The target was a DUF1697 domain-containing protein from Kordiimonadales, and the binder was a nanobody. These binding outcomes were estimated by computer from modelled complexes, as were the structures, and nothing has been measured at the bench.

Target sequence: MTVWIALFRGINVGGNNIVPMKELRTLLEGIGFSGVQTYIQSGNAVFSSSETSAEKIRTLILKSVEEKFGFTTKIMMLQRDELEAAVSANPFPEGEADPKMLHLFFLGARPENTDLAVFDQWKKDSESIALIGDVFYLHAREGIGRSKTAERAERLLAVSATARNWRSSCKILELAQSV

Starting binder: QVQLVESGGGLVQAGGSLRLSCAVSGRTSSSYLFGWFRQAPGKEREFVAGIRWKGDKTYVADSAKGRFTISRDNAKNSVYLQMDSLKPEDTALYYCAASQASTTNPYGNERLYAYWGQGTQVTVSS

The predicted pose of the binder on its target:
């Protein structure tokens, strides 16, 4: 059995792509996943399955969401151990005291360009960034909402990225550890 | 690519001083981090001091605070560790390390550092 984490992108945003969390849990249980729990409207699901292919799981979920809710979404798949490693590797421990200002960007593939100097023209001096494994960390002391670093991360890294703040990342890991 | 070469290690009496040098070659960003780590026999490698390449921010681990100073040479691509009031427990292999991370403060998290020198031995006799 493998503990999986599904991070949704673009659901329940501005009245669009509405997915009630109770219905999402029911959908995931109907696929055959066990120990299903969800966290927050942005769509964070943890569950267990004997399936070891992240792509097969992602495809099943995407098809079921489209059939039930009528739209296509994007999902970042992680195993529990991957999230645990990402939380443990946090290079910005001072950001843990202000957890809405520290973000983990989970990357869909290993970035081709690992030279973070590409961010120099966009990054504020108040911001700290690091790339460790397949996770891009951003500590944005002035918040992420107006951060050009956050806005350009996918383009500059040339890979898909799904962001969660530190508080959410730690809570999702806690749920995954309870499965 | 960044390459790092340490020098300046040696044998010194307790209470003495040493200055370690780290010659930096390759292209760096003003926001890159440089640091000194050390590893004593039978112990885990530990952070000693860090500096942002720009030279404007430093951090020194508690075990070395008040005794060690990290600095950067304006005229050279070099990082220095000035070690004063040396103690036998400072005996270790000292590594220079570099990170491609952009930060506002140097950090002691070893996983942030991607480039490492070969190390220079410091031995403090009582």
């Amino acid at each position: 059995m493998t503990v999986w984490i599904a991070l949704f992108r673009g659901i329940n945003v501005g009245g669009n792509n509405i997915v009630p969390m109770k219905e999402l849990r029911t959908l995931l249980e109907g696929i055959g996943f066990s120990g299903v729990q969800t966290y927050i409207q942005s769509g964070n699901a943890v569950f267990s399955s004997s399936e070891t292919s992240a792509e097969k799981i992602r495809t099943l979920i995407l098809k079921s969401v489209e059939e039930k809710f009528g739209f296509t979404t994007k999902i970042m798949m992680l195993q529990r151990d991957e999230l645990e490693a990402a939380v443990s590797a946090n290079p910005f421990p001072e950001g843990e005291a202000d957890p809405k200002m520290l973000h983990l960007f989970f990357l869909g593939a290993r970035p081709e360009n690992t030279d973070l100097a590409v961010f120099d023209q966009w990054k504020k001096d108040s911001e700290s960034i690091a790339l460790i494994g397949d996770v891009f960390y951003l500590h944005a002391r002035e918040g992420i909402g107006r951060s050009k670093t956050a806005e350009r991360a996918e383009r500059l890294l040339a890979v898909s990225a799904t962001a969660r703040n530190w508080r959410s990342s730690c809570k999702i890991l806690e749920l995954a550890q309870s499965v | 690519q960044v390459q790092l070469v340490e020098s300046g290690g040696g044998l010194v009496q307790a209470g003495g001083s040493l200055r370690l040098s780290c010659a930096v070659s390759g292209r760096t960003s003003s926001s890159y981090l440089f640091g000194w780590f050390r590893q004593a026999p039978g112990k885990e490698r530990e952070f000693v001091a860090g500096i942002r390449w720009k030279g404007d921010k430093t951090y020194v681990a508690d075990s070395a605070k008040g005794r060690f100073t990290i600095s950067r040479d304006n005229a050279k691509n070099s990082v220095y560790l000035q070690m004063d009031s040396l103690k036998p427990e400072d005996t270790a292999l000292y590594y220079c390390a570099a990170s491609q991370a952009s930060t506002t403060n140097p950090y002691g998290n070893e996983r942030l550092y991607a480039y490492w020198g070969q190390g220079t031995q410091v031995t403090v006799s009582s």

Residues are numbered sequentially along each chain. The starting design was the first reference. Its modelled complex did not settle on a trustworthy way of docking, so no contact could be assigned to any of its residues.

## Mutant 1: A101L

The change put a larger, greasier side chain at position 101 of the binder's CDR3. With no settled docking, A101 had no known partner. Binding after A101L was predicted to be weaker, and the reference stayed as it was. L101 had no reliable contacts either, so the structures gave no reason for the drop.

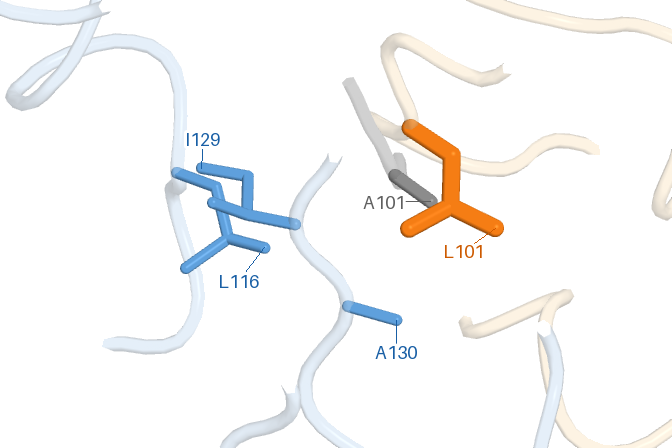
Close-up of A101L, with the old side chain in gray, the new one in orange and target residues L116, I129 and A130 in blue. Throughout, dashed lines are the polar contacts of just the one model drawn; only those that persist from model to model count as bonds in the text.

## Mutant 2: S31T + A114E

S31, in CDR1, gained a methyl group while keeping its hydroxyl. A114, in CDR3, became a longer, negatively charged residue. Neither old residue had an assignable contact. Once the S31T + A114E mutant was considered, binding was expected to decrease relative to the reference, which was kept. The new complex was just as unsettled, and the pair could not be pulled apart.

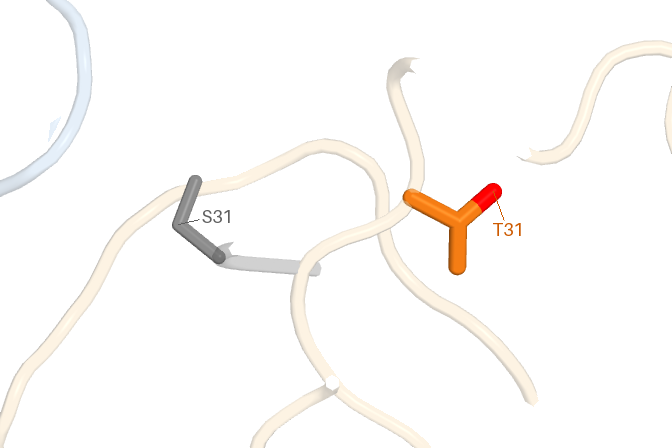
Close-up of S31T, with the old binder laid onto the new pose and no target residue near enough to be drawn.

## Mutant 3: S31T + T104H

S31T came again, this time with T104H, which swapped a small hydroxyl side chain in CDR3 for an aromatic ring. The old residues still had no dependable contacts. Grafting both changes onto the reference was predicted to loosen its grip on the target, and neither was carried forward. No docking emerged to show which change mattered.

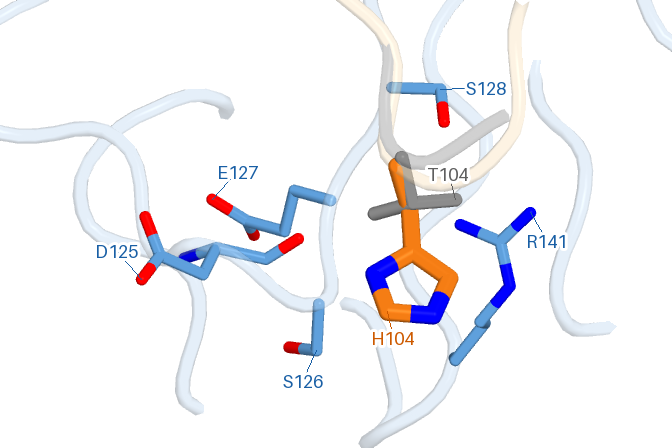
Close-up of T104H, with target residues D125, S126, E127, S128 and R141.

## Mutant 4: N109R

N109, a neutral polar residue in CDR3, became a long, positively charged arginine. Its partner on the target, if any, was unknown. The CDR3 change N109R in the binder was predicted to leave binding to the target about as it was, so the reference did not change. With the docking still unresolved, the contacts could not say why.

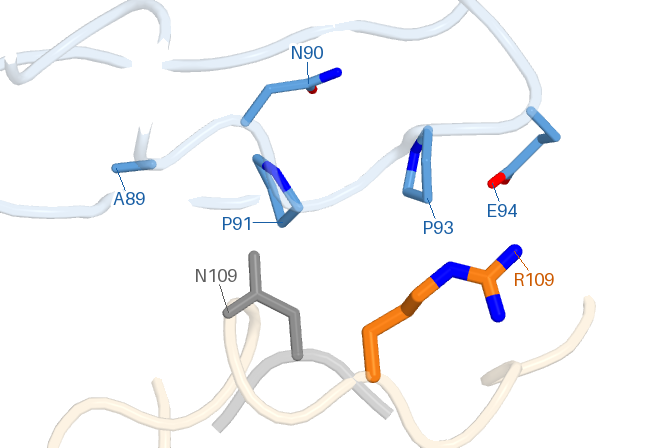
Close-up of N109R, with target residues A89, N90, P91, P93 and E94.

## Mutant 5: R111K + A114E

Both changes lay in CDR3. R111K kept a positive charge on a different side chain, while A114E introduced a negative one. Neither old residue had a contact that could be trusted. Binding after R111K + A114E was predicted to be far stronger, and this mutant became the reference.

The complex now settled. E114 formed a salt bridge with the target's R110, rested against I132 and hydrogen-bonded to the backbone of G133. K111 made only light contact around S88 to P91 and with I132. The likely reason was the opposite charges of E114 and R110, though the two changes were not separated.

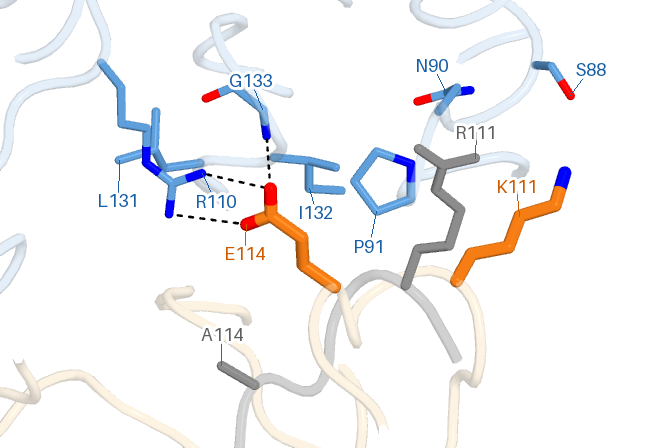
Close-up of R111K + A114E, with target residues S88, N90, P91, R110, L131, I132 and G133.

## Mutant 6: S31T

With a docking to read, S31 could be placed. It hydrogen-bonded to the target's D115 through both side chain and backbone, and its side chain also bonded to the backbone of L116 and lay against that leucine. S31T was now tried alone. Once it was considered, binding was expected to decrease sharply relative to the reference, which was retained.

No dependable docking remained. Threonine still has a hydroxyl, so the likelier problem was its extra methyl group crowding a close-fitting spot.

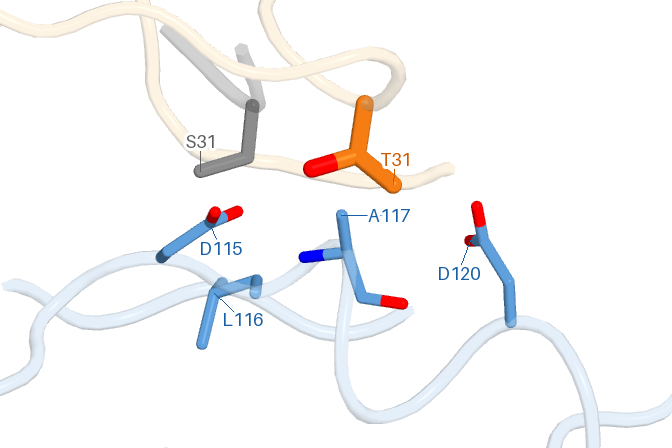
Close-up of S31T, with target residues D115, L116, A117 and D120.

## Mutant 7: R27I + Y115R

R27, in CDR1, only grazed the target's N113. Y115, in CDR3, hydrogen-bonded to the target's R110. The mutant made the first residue greasy and the second positively charged. Grafting R27I + Y115R onto the reference was predicted to loosen its grip on the target, and the reference stood.

The binder shifted, and neither new residue kept a steady contact. S29 and S31 exchanged hydrogen bonds with D115 for bonds to D120, while T28 gained one to D115. Loss of the tyrosine's bond to R110 may have contributed, but the changes came together.

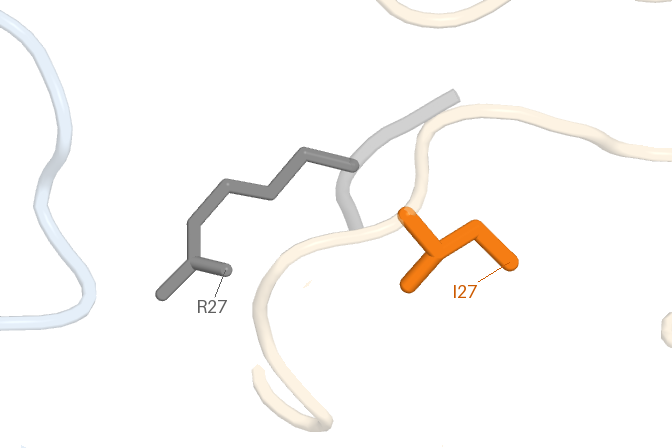
Close-up of R27I, with the old binder laid onto the new pose and no target residue near enough to be drawn.

## Mutant 8: T104H

T104 rested against the target's S126, hydrogen-bonded through its backbone to S128 and also bonded to R141. Here T104H was tried by itself. The CDR3 change T104H in the binder was predicted to weaken binding to the target greatly, so it was not kept.

The docking was no longer dependable, and H104 had no contact to report. One possible reason was that the bulky ring fitted poorly where threonine had sat.

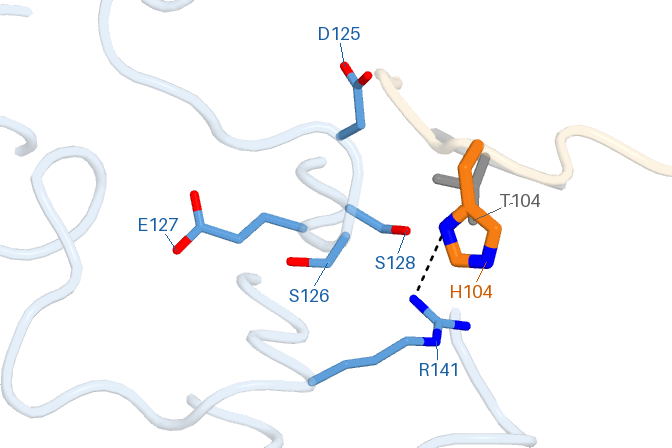
Close-up of T104H, with target residues D125, S126, E127, S128 and R141.

## Mutant 9: T104E

The same threonine, with the same contacts to S126, S128 and R141, was next replaced by a flexible, negatively charged glutamate. Binding after T104E was predicted to be stronger, and the mutant became the reference.

E104 itself made no steady contact. Its neighbor T103 now lay against the target's F92 and S128, and K111 against P91, while N105 lost a hydrogen bond to E94. The direct contacts of residue 104 did not explain the gain.

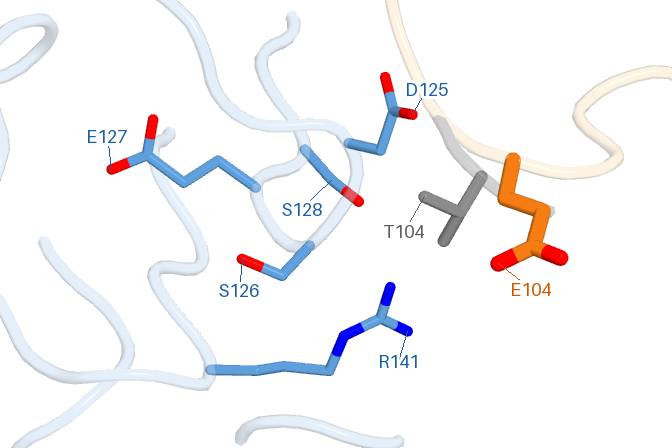
Close-up of T104E, with target residues D125, S126, E127, S128 and R141.

## Mutant 10: Y115R

Y115 still hydrogen-bonded to the target's R110. Y115R, now without a partner change, replaced the tyrosine with a positively charged side chain. Once this mutant was considered, binding was expected to decrease greatly relative to the reference, which was kept.

R115 found no steady contact. Q100 gained contacts with T114 but lost its contact with L131, and S30 lost a hydrogen bond to D115. The likely reason was charge: arginine gave up the tyrosine's bond and placed a positive group near the positive R110.

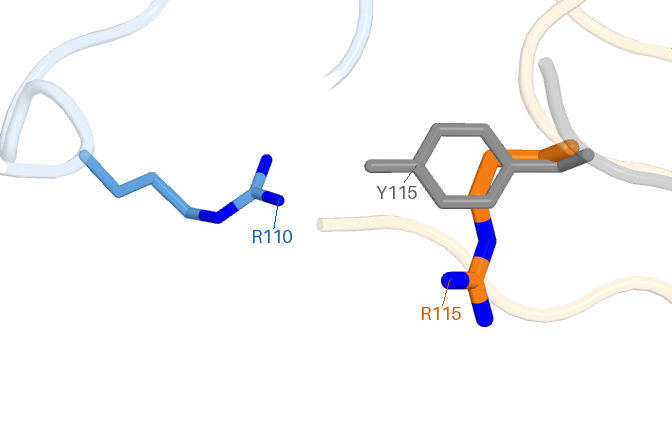
Close-up of Y115R, with target residue R110.

## Mutant 11: S31T

S31T was tested again, now beside E104. S31 hydrogen-bonded to D115 and to the backbone of L116, and rested against L116. Grafting S31T onto this reference was predicted to loosen its grip on the target severely, so serine stayed.

Again the docking became unreliable. The result fitted the earlier inference that the added methyl group was poorly tolerated.

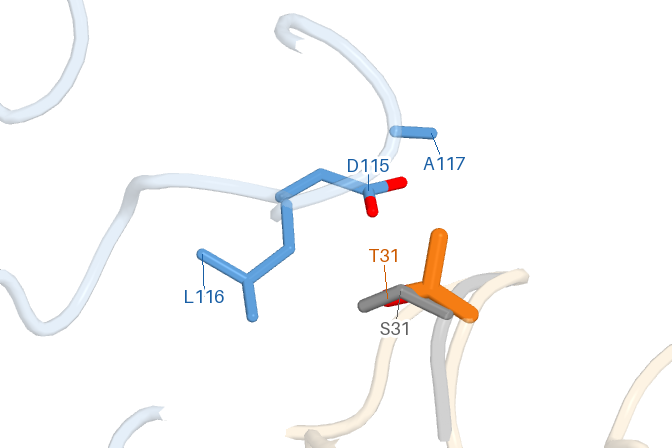
Close-up of S31T laid onto the earlier design's pose, with target residues D115, L116 and A117.

## Mutant 12: S29H

S29, in CDR1, hydrogen-bonded to the target's D115 and lay against it. S29H replaced this small residue with a larger aromatic ring that can still hydrogen-bond. The CDR1 change S29H in the binder was predicted to strengthen binding to the target, and it was carried forward.

H29 bonded to the backbone of E112 and spread over N113, T114 and D115. S31 gained a backbone hydrogen bond to D115, while Q100 lost contact with L131. The histidine's wider reach across the loop was the likely benefit.

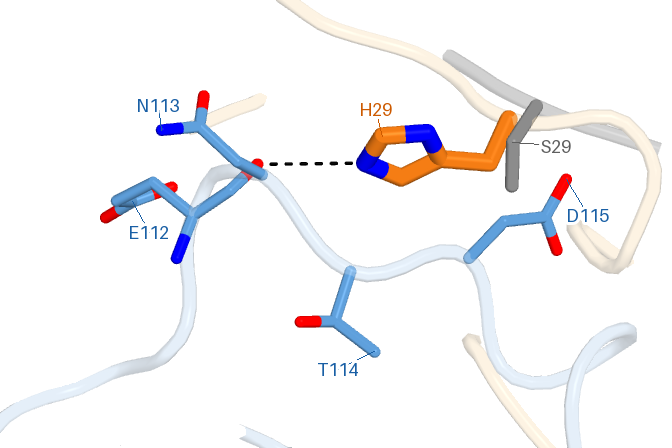
Close-up of S29H, with target residues E112, N113, T114 and D115.

## Mutant 13: H29S + S31P

This mutant returned position 29 to serine and put proline at 31. H29 covered N113 to D115 and bonded to the backbone of E112. S31 hydrogen-bonded to D115 and the backbone of L116, and rested against L116. Binding after H29S + S31P was predicted to be far weaker, and the reference remained.

Neither new residue had a dependable contact. Proline has no hydroxyl to replace serine's, which probably hurt, but the share due to losing H29 could not be isolated.

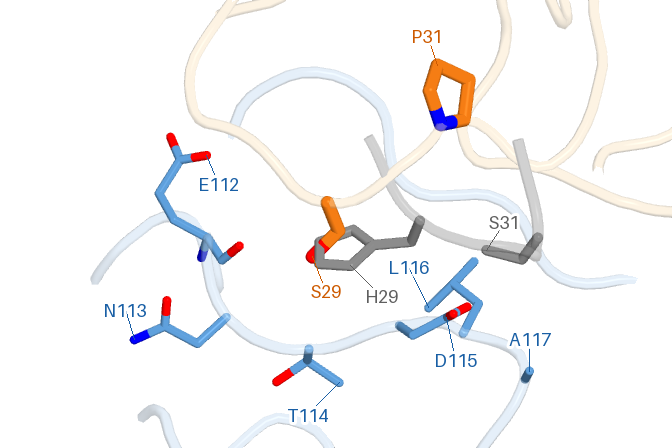
Close-up of H29S + S31P laid onto the earlier design's pose, with target residues E112, N113, T114, D115, L116 and A117.

## Mutant 14: Q100L + G108S

Q100, in CDR3, lay against the target's L116 and shared a backbone-to-backbone hydrogen bond with L131. G108, also in CDR3, touched nothing steadily. The changes made 100 greasy and gave 108 a small polar side chain. Once they were considered, binding was expected to increase relative to the reference, and the mutant replaced it.

L100 kept the backbone bond and covered both L116 and L131, a plausible match of nonpolar surfaces. S108 still touched nothing, though its share was not tested. E104 now lay against D125 despite their like charges, and N105 bonded to E94. H29 lost its bond to E112 and contact with N113, and S31 its backbone bond to D115.

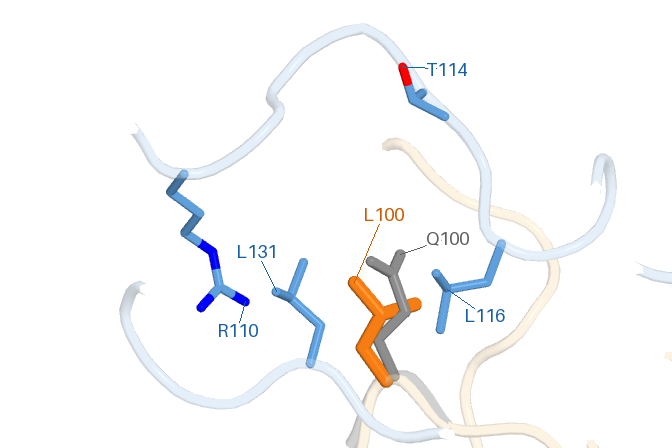
Close-up of Q100L, with target residues R110, T114, L116 and L131.

## Mutant 15: S31T

In this reference, S31 hydrogen-bonded to D115 and the backbone of A117, and lay against L116. S31T once more added a methyl group. Grafting it onto the reference was predicted to loosen its grip on the target severely, and it was dropped.

The binder shifted. T31 kept no steady contact, H29 came away from D115, and S30 lost its hydrogen bond there. Crowding by the methyl group remained the simplest inference.

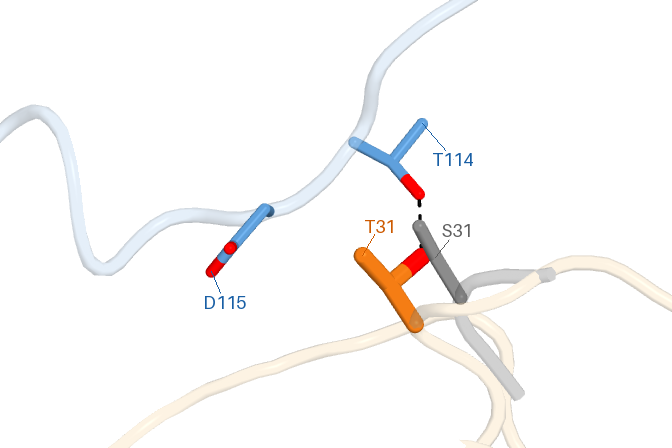
Close-up of S31T, with the old binder laid onto the new pose and target residues T114 and D115.

## Mutant 16: L100Y + E104R

L100 covered L116 and L131, and E104 sat beside the like-charged D125. The mutant put an aromatic, partly polar tyrosine at 100 and reversed the charge at 104. These CDR3 changes in the binder were predicted to weaken binding to the target greatly, so neither was kept.

R104 did form a salt bridge with D125. Y100 kept the backbone bond to L131 but rested on T114 instead of the two leucines. N105 also lost its bond to R141, and N109 its contact with P93. The lost leucine contact may have outweighed the new salt bridge, but the changes were not separated.

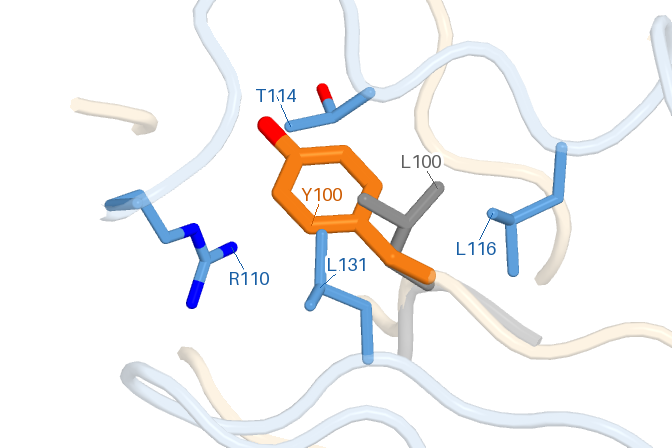
Close-up of L100Y, with target residues R110, T114, L116 and L131.

## Mutant 17: S30D

S30, in CDR1, hydrogen-bonded to the target's D115 through both backbone and side chain. S30D put a negative charge there. Binding after S30D was predicted to be about the same, and the reference was left alone.

D30 lost those bonds and sat near the like-charged D115. That would suggest a penalty, so the contacts did not explain the level result.

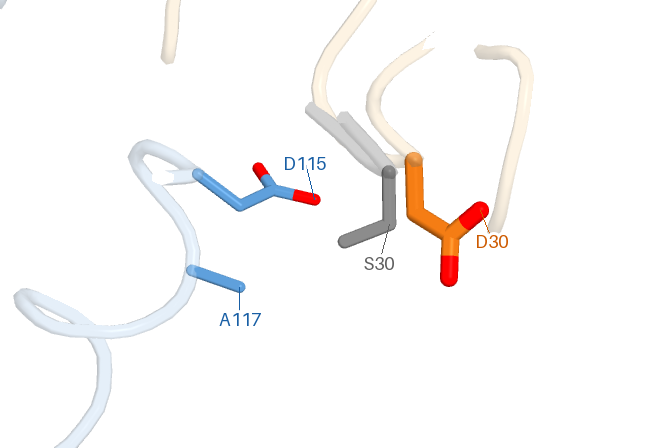
Close-up of S30D, with target residues D115 and A117.

## Mutant 18: A101M

A101 lay against the target's A130, in a strand. A101M offered a longer, flexible nonpolar side chain. Once it was considered, binding was expected to decrease greatly relative to the reference, which was kept.

The docking was no longer dependable. As with leucine earlier, the likely problem was too much bulk at this position.

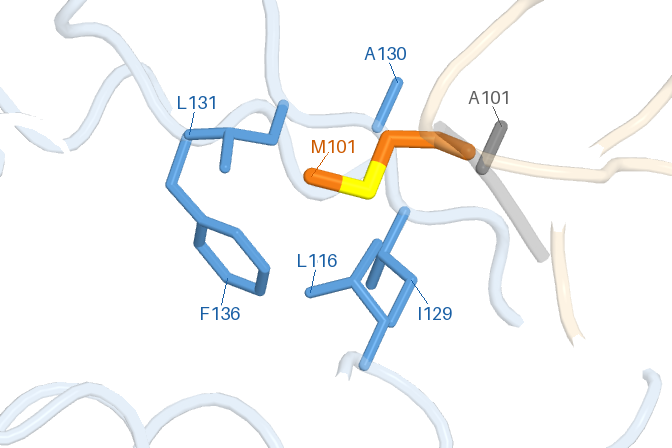
Close-up of A101M laid onto the earlier design's pose, with target residues L116, I129, A130, L131 and F136.

## The final design

The best design was the Q100L + G108S mutant, which also carried S29H, T104E, R111K and A114E. It was predicted to bind far better than the start, with a confidently modelled interface.

Final binder: QVQLVESGGGLVQAGGSLRLSCAVSGRTHSSYLFGWFRQAPGKEREFVAGIRWKGDKTYVADSAKGRFTISRDNAKNSVYLQMDSLKPEDTALYYCAASLASTENPYSNEKLYEYWGQGTQVTVSS

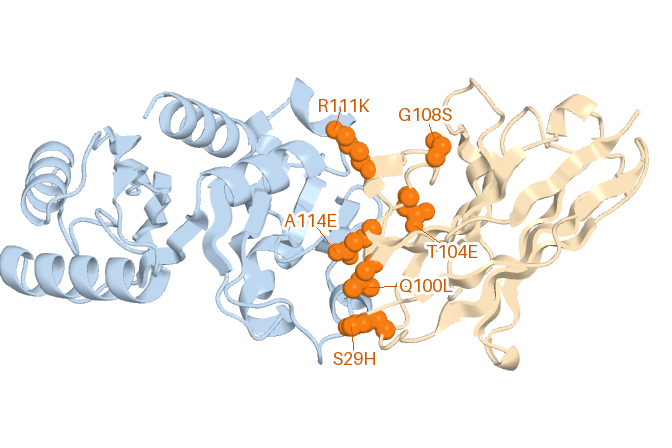
The whole final complex, with the target in pale blue, the binder in pale orange and side chains that differ from the start as orange spheres.

## What this target favored

The predictions favor a CDR1 that meets the loop at D115 and the start of the next helix. Position 31 wants serine: threonine fared worse in every test, and proline failed alongside H29S. Histidine suits 29, while 30 tolerated serine or aspartate.

In CDR3, the predictions favor a small alanine at 101, facing A130, and a nonpolar leucine at 100, over L116 and L131. The support for leucine is less certain because G108S came with it. Glutamate was preferred at 104 and histidine was not, although E104 lies near D125 and its benefit is unexplained. Arginine there was tried only with L100Y.

Around R110, the predictions favor a negative E114 and a tyrosine at 115, and advise against arginine at 115. K111 arrived with E114, so its own value is unproven. Above all, avoid adding bulk at 31 or 101.